Substitutions in a minibinder against a DUF4440 domain-containing protein

The site on this Bacteroidota DUF4440 domain-containing protein posed a mixed chemical problem. Its strands exposed backbone groups needing hydrogen-bond partners, beside aromatic and aliphatic side chains needing cover, with charged residues among them. A 93-residue minibinder met this surface with helices and loops. All structures and outcomes here were computed, and experiments might show otherwise.

Target sequence: MYCKDGMILPPGADIIKGREAIKQRWILPEGVSVPYHKITPTEISVKDNWAYDVGYYEGTSIKRNGDKVKFKGKYVIVWKKEDDDWKIYADAWNGIN

Starting binder: MKLSKEEFREVLSGLRTLASAYQYGKGDNKAFNKFFKLLLKVWGSDSEIEEENRKDTIKLFKKALSDKEFTESDSLYGPENIEVIKELVKILE

Modelled complex:
Amino acid sequence: MYCKDGMILPPGADIIKGREAIKQRWILPEGVSVPYHKITPTEISVKDNWAYDVGYYEGTSIKRNGDKVKFKGKYVIVWKKEDDDWKIYADAWNGIN
Amino acid sequence: MKLSKEEFREVLSGLRTLASAYQYGKGDNKAFNKFFKLLLKVWGSDSEIEEENRKDTIKLFKKALSDKEFTESDSLYGPENIEVIKELVKILE
């Protein structure tokens, strides 16, 4: 789903590039689940084979000890259409207290 | 079909959320692109969804609701989202 040279820009960390490194970043810790996740886009704009997508995310995670923790944040994603498929070129996000 | 602004926003959120669920949870690029492309077609409507896009949205939501790997998995996008999608189908029908 990411471009070959796609990247993520997580909060408080350096940029992570490449599909394998990005895939490892999205693996949930053992015993953790996310039973609820909602994405609410506020602006999407398409120009040729590029698009930007801005919005909010929120959800609930269940930690290994069973605790439910709510989270929310905001994101910007740059999409690129390659071979008629939309793929993530850049994905930046950070939390909202 | 003409929706309230709130209903329309929730339909857009549903399409976007399911796109991400198929992208990250299942790694199903074809399903992801179906949801995302439909989202782009519906985006920019003034709370009025054309009949073809409304029917396609219902079809995609129902397909997700019938997907046992999606509905019964403890994946990244889990069972609490299912009730939201069911309500969106009711709104669109």

Each mutant was built on, and compared with, the baseline, meaning the best design so far. All substitutions were in the binder.

1. Carrying S75Q+L76A, the binder was predicted to bind about as well as the starting design. Leu76 had rested against the target's Leu28 and Val34, whereas alanine only grazed Val34, and position 75 stayed peripheral. A new salt bridge from binder Glu80 to target Lys68 may have offset the lost packing. Neither substitution was kept.

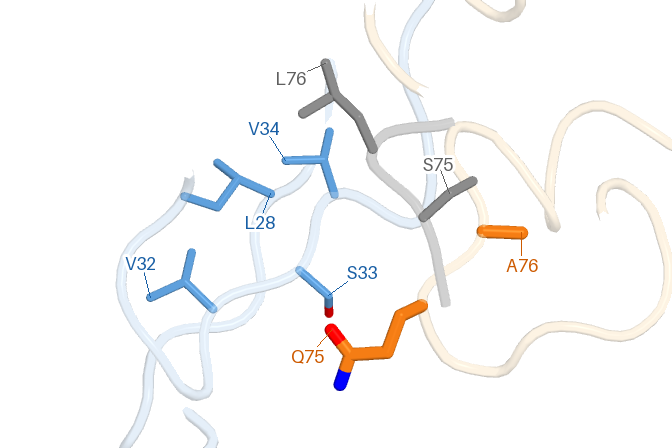
S75Q+L76A near target Leu28, Val32, Ser33 and Val34, with old side chains gray, new ones orange and target residues blue. Dashes in these pictures mark polar contacts in a single prediction; the text follows the consensus of the predictions, so the two can differ.

2. Logged L76I+N81D. Predicted affinity was maintained, and the baseline stayed. Like asparagine, Asp81 lay against target Tyr36 and hydrogen-bonded to the His37 backbone. Ile76 made only glancing contacts, and binder Tyr77 lost target His37, while binder Gly78 gained a backbone hydrogen bond with target Pro35.

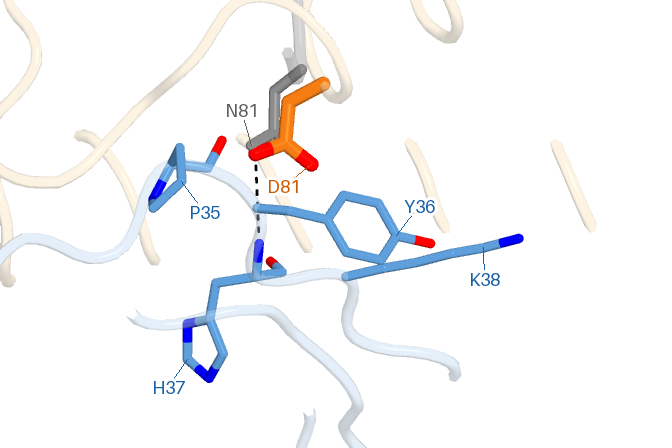
N81D beside target Pro35, Tyr36, His37 and Lys38.

3. The call for F32M+S75N was that predicted binding went up. Phe32 had contacted target Trp79 and Trp86; methionine kept only Trp79, while binder Asn33 settled against Trp86. Asn75, like serine, just brushed target Val34. The flexible methionine may have eased packing around the tryptophans, but neither substitution was tested alone. This mutant became the baseline.

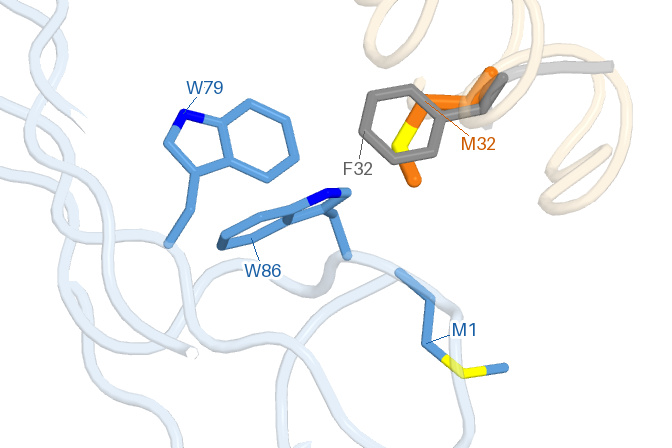
F32M beside target Met1, Trp79 and Trp86.

4. With S13G+W43Y, modelled binding weakened, and the pair was dropped. Glycine removed the hydrogen bond from Ser13 to the target's Ile39 backbone. Tyr43 retained the bond to the target's Ile44 backbone but no longer covered Pro41 and Thr42. Losing the serine hydroxyl, or loosening the helix with glycine, could have accounted for the decline.

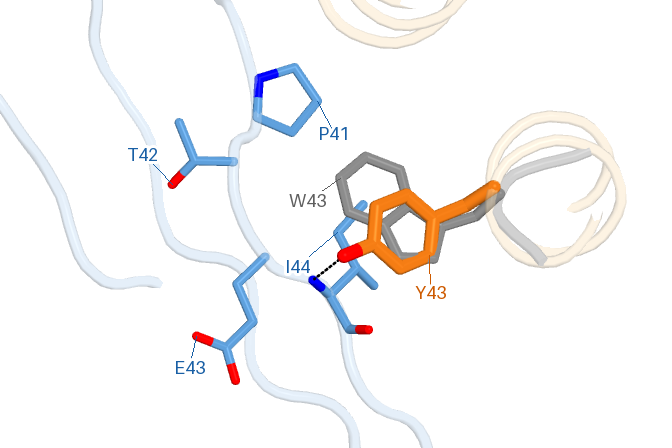
W43Y along target Pro41, Thr42, Glu43 and Ile44.

5. Predicted affinity after E10N+N33I stood far below that of the baseline. The mutant could not be placed reliably on the target, so its contacts were unknown. Glu10 had formed a salt bridge with target Lys38, and Asn33 a hydrogen bond to the target's Trp86 backbone. The replacements lacked the necessary charge and polar side chain, respectively, and either loss might have mattered.

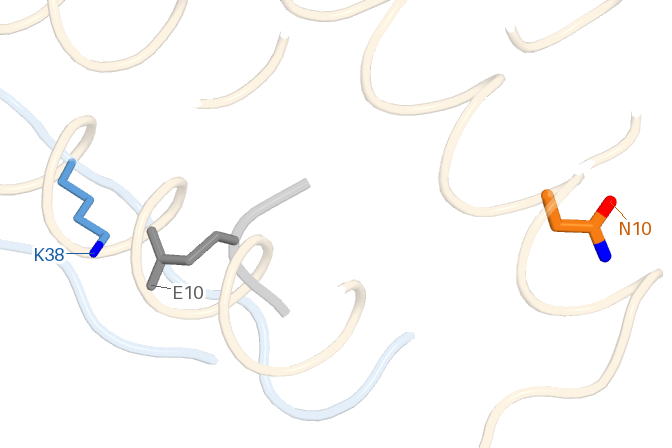
E10N near target Lys38, with the mutant laid onto the earlier design's pose.

6. Carrying L40R+G78S, the binder was expected to bind far more weakly than the baseline. Arg40 kept leucine's contact with target Val46 but lost Trp86, suggesting that a charged group suited this nonpolar patch poorly. Ser78 still hydrogen-bonded to the target's Pro35 backbone. Elsewhere, binder Trp43 lost its bond to target Ile44, and binder Asn81 its packing with target Tyr36.

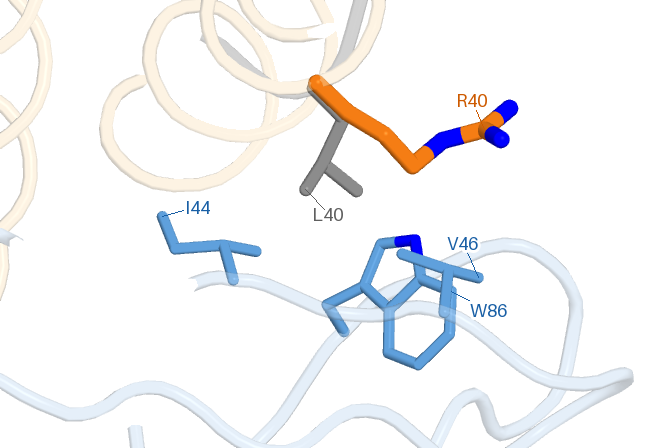
L40R beside target Ile44, Val46 and Trp86.

7. Logged F36S+N81Q. Computed affinity worsened. Phe36 had covered target Trp79 and Trp86, whereas the small, polar serine made no lasting contact. Gln81, a methylene longer than asparagine, lost the hydrogen bond to the target's His37 backbone and only skimmed Tyr36. Both changes were plausible causes.

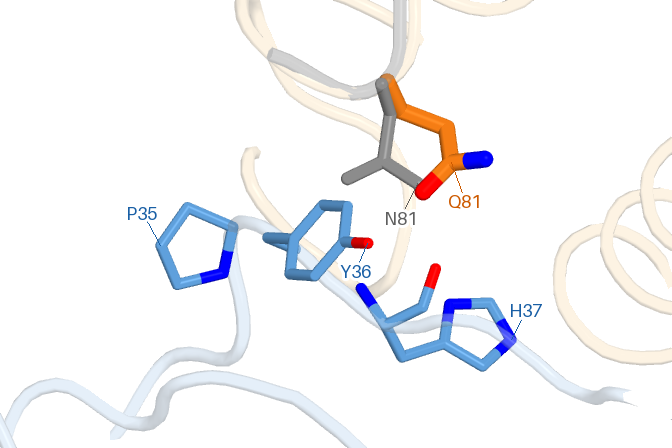
N81Q beside target Pro35, Tyr36 and His37.

8. For R16E+N33R, the prediction was that binding went sharply down. Glu16 still lay against target Ile39 and Pro41 and gained a hydrogen bond to Tyr75, but it put a negative charge beside Asp53, formerly arginine's salt-bridge partner. Arg33 paired with target Asp85 while giving up the Trp86 packing and backbone bond. The new interactions apparently could not repay those losses.

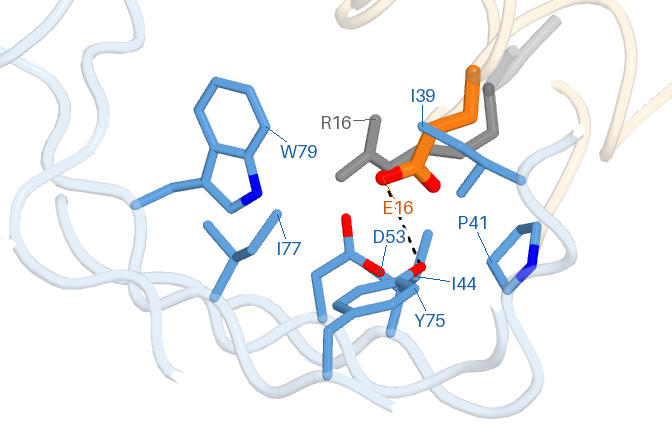
R16E among target Ile39, Pro41, Ile44, Asp53, Tyr75, Ile77 and Trp79.

9. With R16Y+F36M+L40K, predicted binding weakened greatly. Tyr16 reached target Trp79 and hydrogen-bonded to Asp53, but a neutral hydroxyl could not reproduce the salt bridge. Met36 lost target Trp79, and Lys40 lost target Trp86. Charge pairing and nonpolar cover changed together, so their shares of the cost remained unknown.

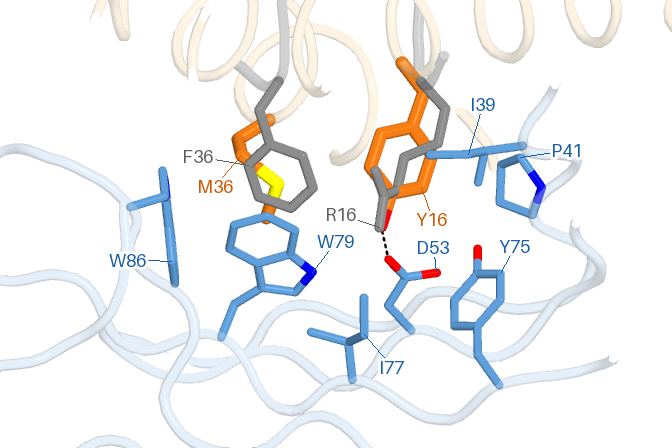
R16Y+F36M among target Ile39, Pro41, Asp53, Tyr75, Ile77, Trp79 and Trp86.

10. Modelled affinity after T17R+M32Y+W43Y fell far below the baseline's. Thr17 had hydrogen-bonded to the target's Ile39 backbone; arginine lost that bond and pressed against target Lys38, probably repelling it. Tyr32 left target Trp79 for Met1 and Trp86. Tyr43 moved its hydrogen bond from the target's Ile44 backbone to that of Thr42. No single cause was isolated.

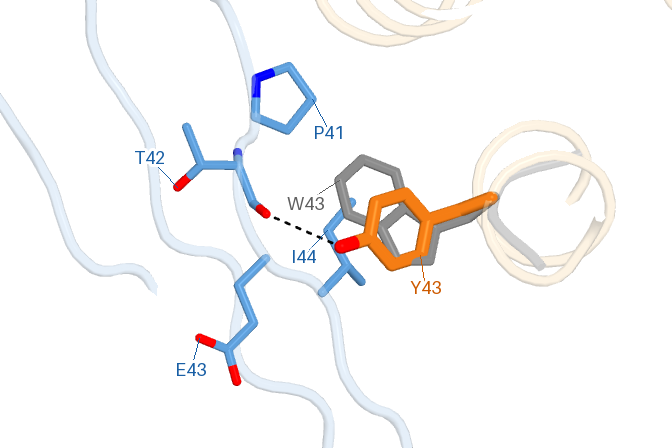
W43Y beside target Pro41, Thr42, Glu43 and Ile44.

11. Carrying N29K+F36H+E80R, the design was predicted to be a far weaker binder than the baseline. Lys29 lost asparagine's packing and hydrogen bond with target Met1. His36 still touched target Trp79 and Trp86, although its more polar ring may have suited them less than phenylalanine did. Arg80 stayed against target Tyr36, as glutamate had, while binder Asn81 lost its contact with that ring.

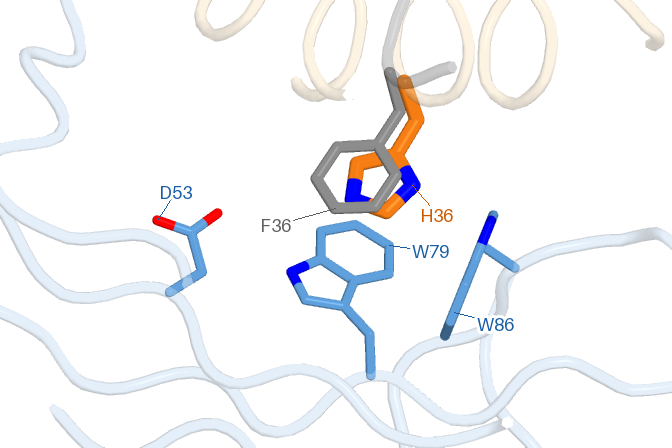
F36H beside target Asp53, Trp79 and Trp86.

12. Logged L40H+E80G. Predicted affinity worsened. His40 kept target Val46 but lost Trp86, as arginine and lysine had, again suggesting a preference for leucine's nonpolar shape. Gly80 had no side chain to lay against target Tyr36 and may also have made its helix less stable.

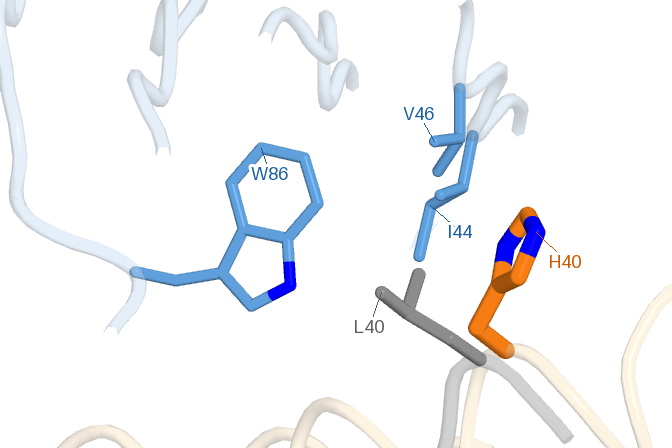
L40H beside target Ile44, Val46 and Trp86.

13. The call for N29D+D74G+V84E was that computed binding went up. Asp29 preserved the packing and backbone hydrogen bond with target Met1. Asp74 and Val84 had made no persistent contacts, but Gly74 now grazed target Val34 and Pro35, and Glu84 lay against target Tyr36 and hydrogen-bonded to it. Binder Thr17 and Ser20 also engaged target His37. Fuller contact along this strand plausibly explained the gain, and all three substitutions entered the baseline.

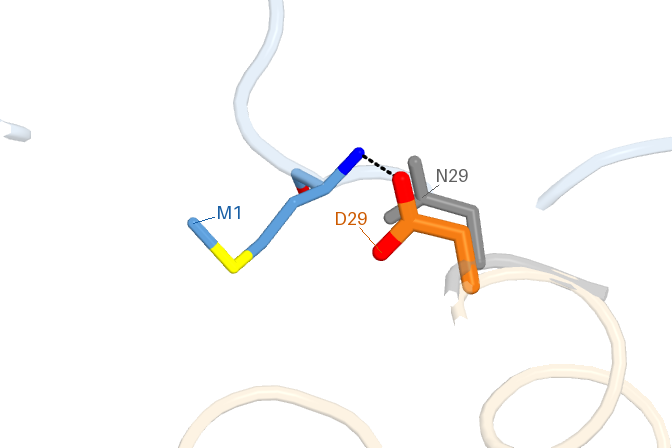
N29D beside target Met1.

14. With W43S+S45Q, predicted binding held about steady. Trp43 had spanned target Pro41 through Ile44 and bonded to the Ile44 backbone, whereas serine scarcely reached Ile44. Position 45 remained off the interface. Binder Ser13 gained a hydrogen bond to target Thr40, but the contacts did not readily explain why so large a loss was tolerated. The baseline was unchanged.

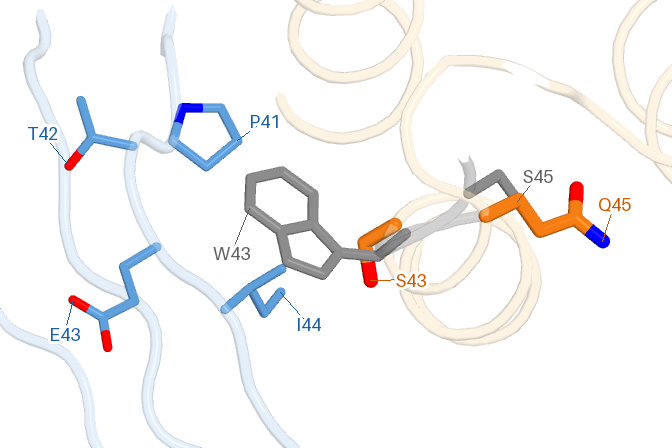
W43S+S45Q near target Pro41, Thr42, Glu43 and Ile44.

15. Expected affinity after R16L+W43Y+G78A stood far below that of the baseline. Leu16 preserved the packing with target Ile39 and Pro41 but lost the Asp53 salt bridge. Tyr43 contacted only target Ile44, Ala78 lost the backbone bond with target Pro35, and binder Thr17 and Ser20 released target His37. Since position 43 had tolerated serine, the changes at 16 and 78 seemed likelier causes.

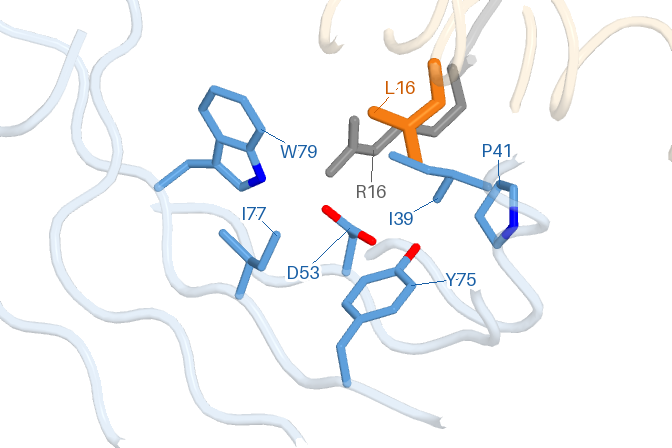
R16L among target Ile39, Pro41, Asp53, Tyr75, Ile77 and Trp79.

16. Carrying K37V+L76M, the binder was predicted to bind much like the baseline. Val37 gave up lysine's salt bridge and hydrogen bond with target Asp84 and only brushed Trp86. Met76 reproduced leucine's packing and backbone hydrogen bonds with target Val34 and His37. The Asp84 pairing therefore seemed dispensable, unless methionine compensated for it. The pair was not carried forward.

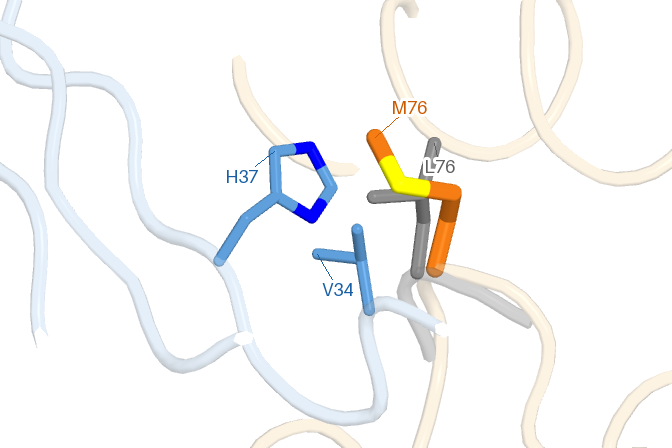
L76M beside target Val34 and His37.

The best design was mutant 13, which carried N29D+F32M+D74G+S75N+V84E relative to the start. It was predicted to bind far better than the starting design, and its interface was modelled with confidence.

Final binder: MKLSKEEFREVLSGLRTLASAYQYGKGDDKAMNKFFKLLLKVWGSDSEIEEENRKDTIKLFKKALSDKEFTESGNLYGPENIEEIKELVKILE

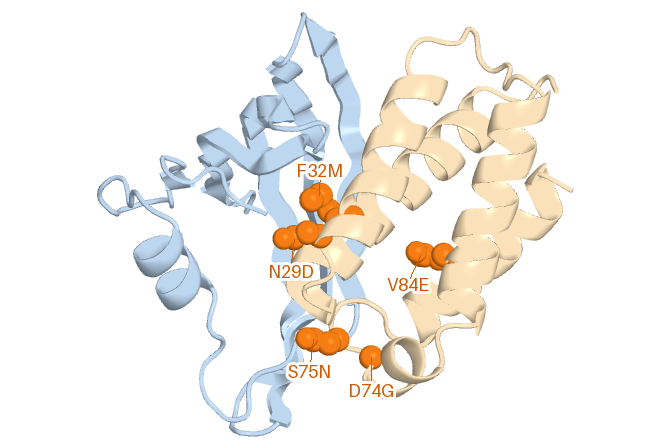
The whole final complex, with the target pale blue, the binder pale orange and side chains that differ from the start as orange spheres.

Because substitutions always came in groups, the preferences at single positions were inferences. In the binder's first helix, the predictions favored Arg16, whose aliphatic stem and positive tip suited target Ile39, Pro41 and Asp53. They also favored small hydroxyl residues at 13 and 17 for the target's Ile39 backbone, and an acid at 10 opposite target Lys38. In the second helix, they favored nonpolar Met32, Phe36 and Leu40 over the target's Trp79, Trp86 and Val46 patch, with short polar side chains for backbone bonding: Asn or Asp at 29, and Asn at 33. Along target Pro35 to His37, the favored arrangement was binder Gly78, Asn or Asp at 81, and Glu84.

Binder positions 37, 43, 45, 75 and 76 tolerated at least some change. The predictions argued against removing the positive charge at 16, placing a cation beside target Lys38, putting polar or charged residues at 36 or 40, and replacing short backbone-binding side chains with long ones.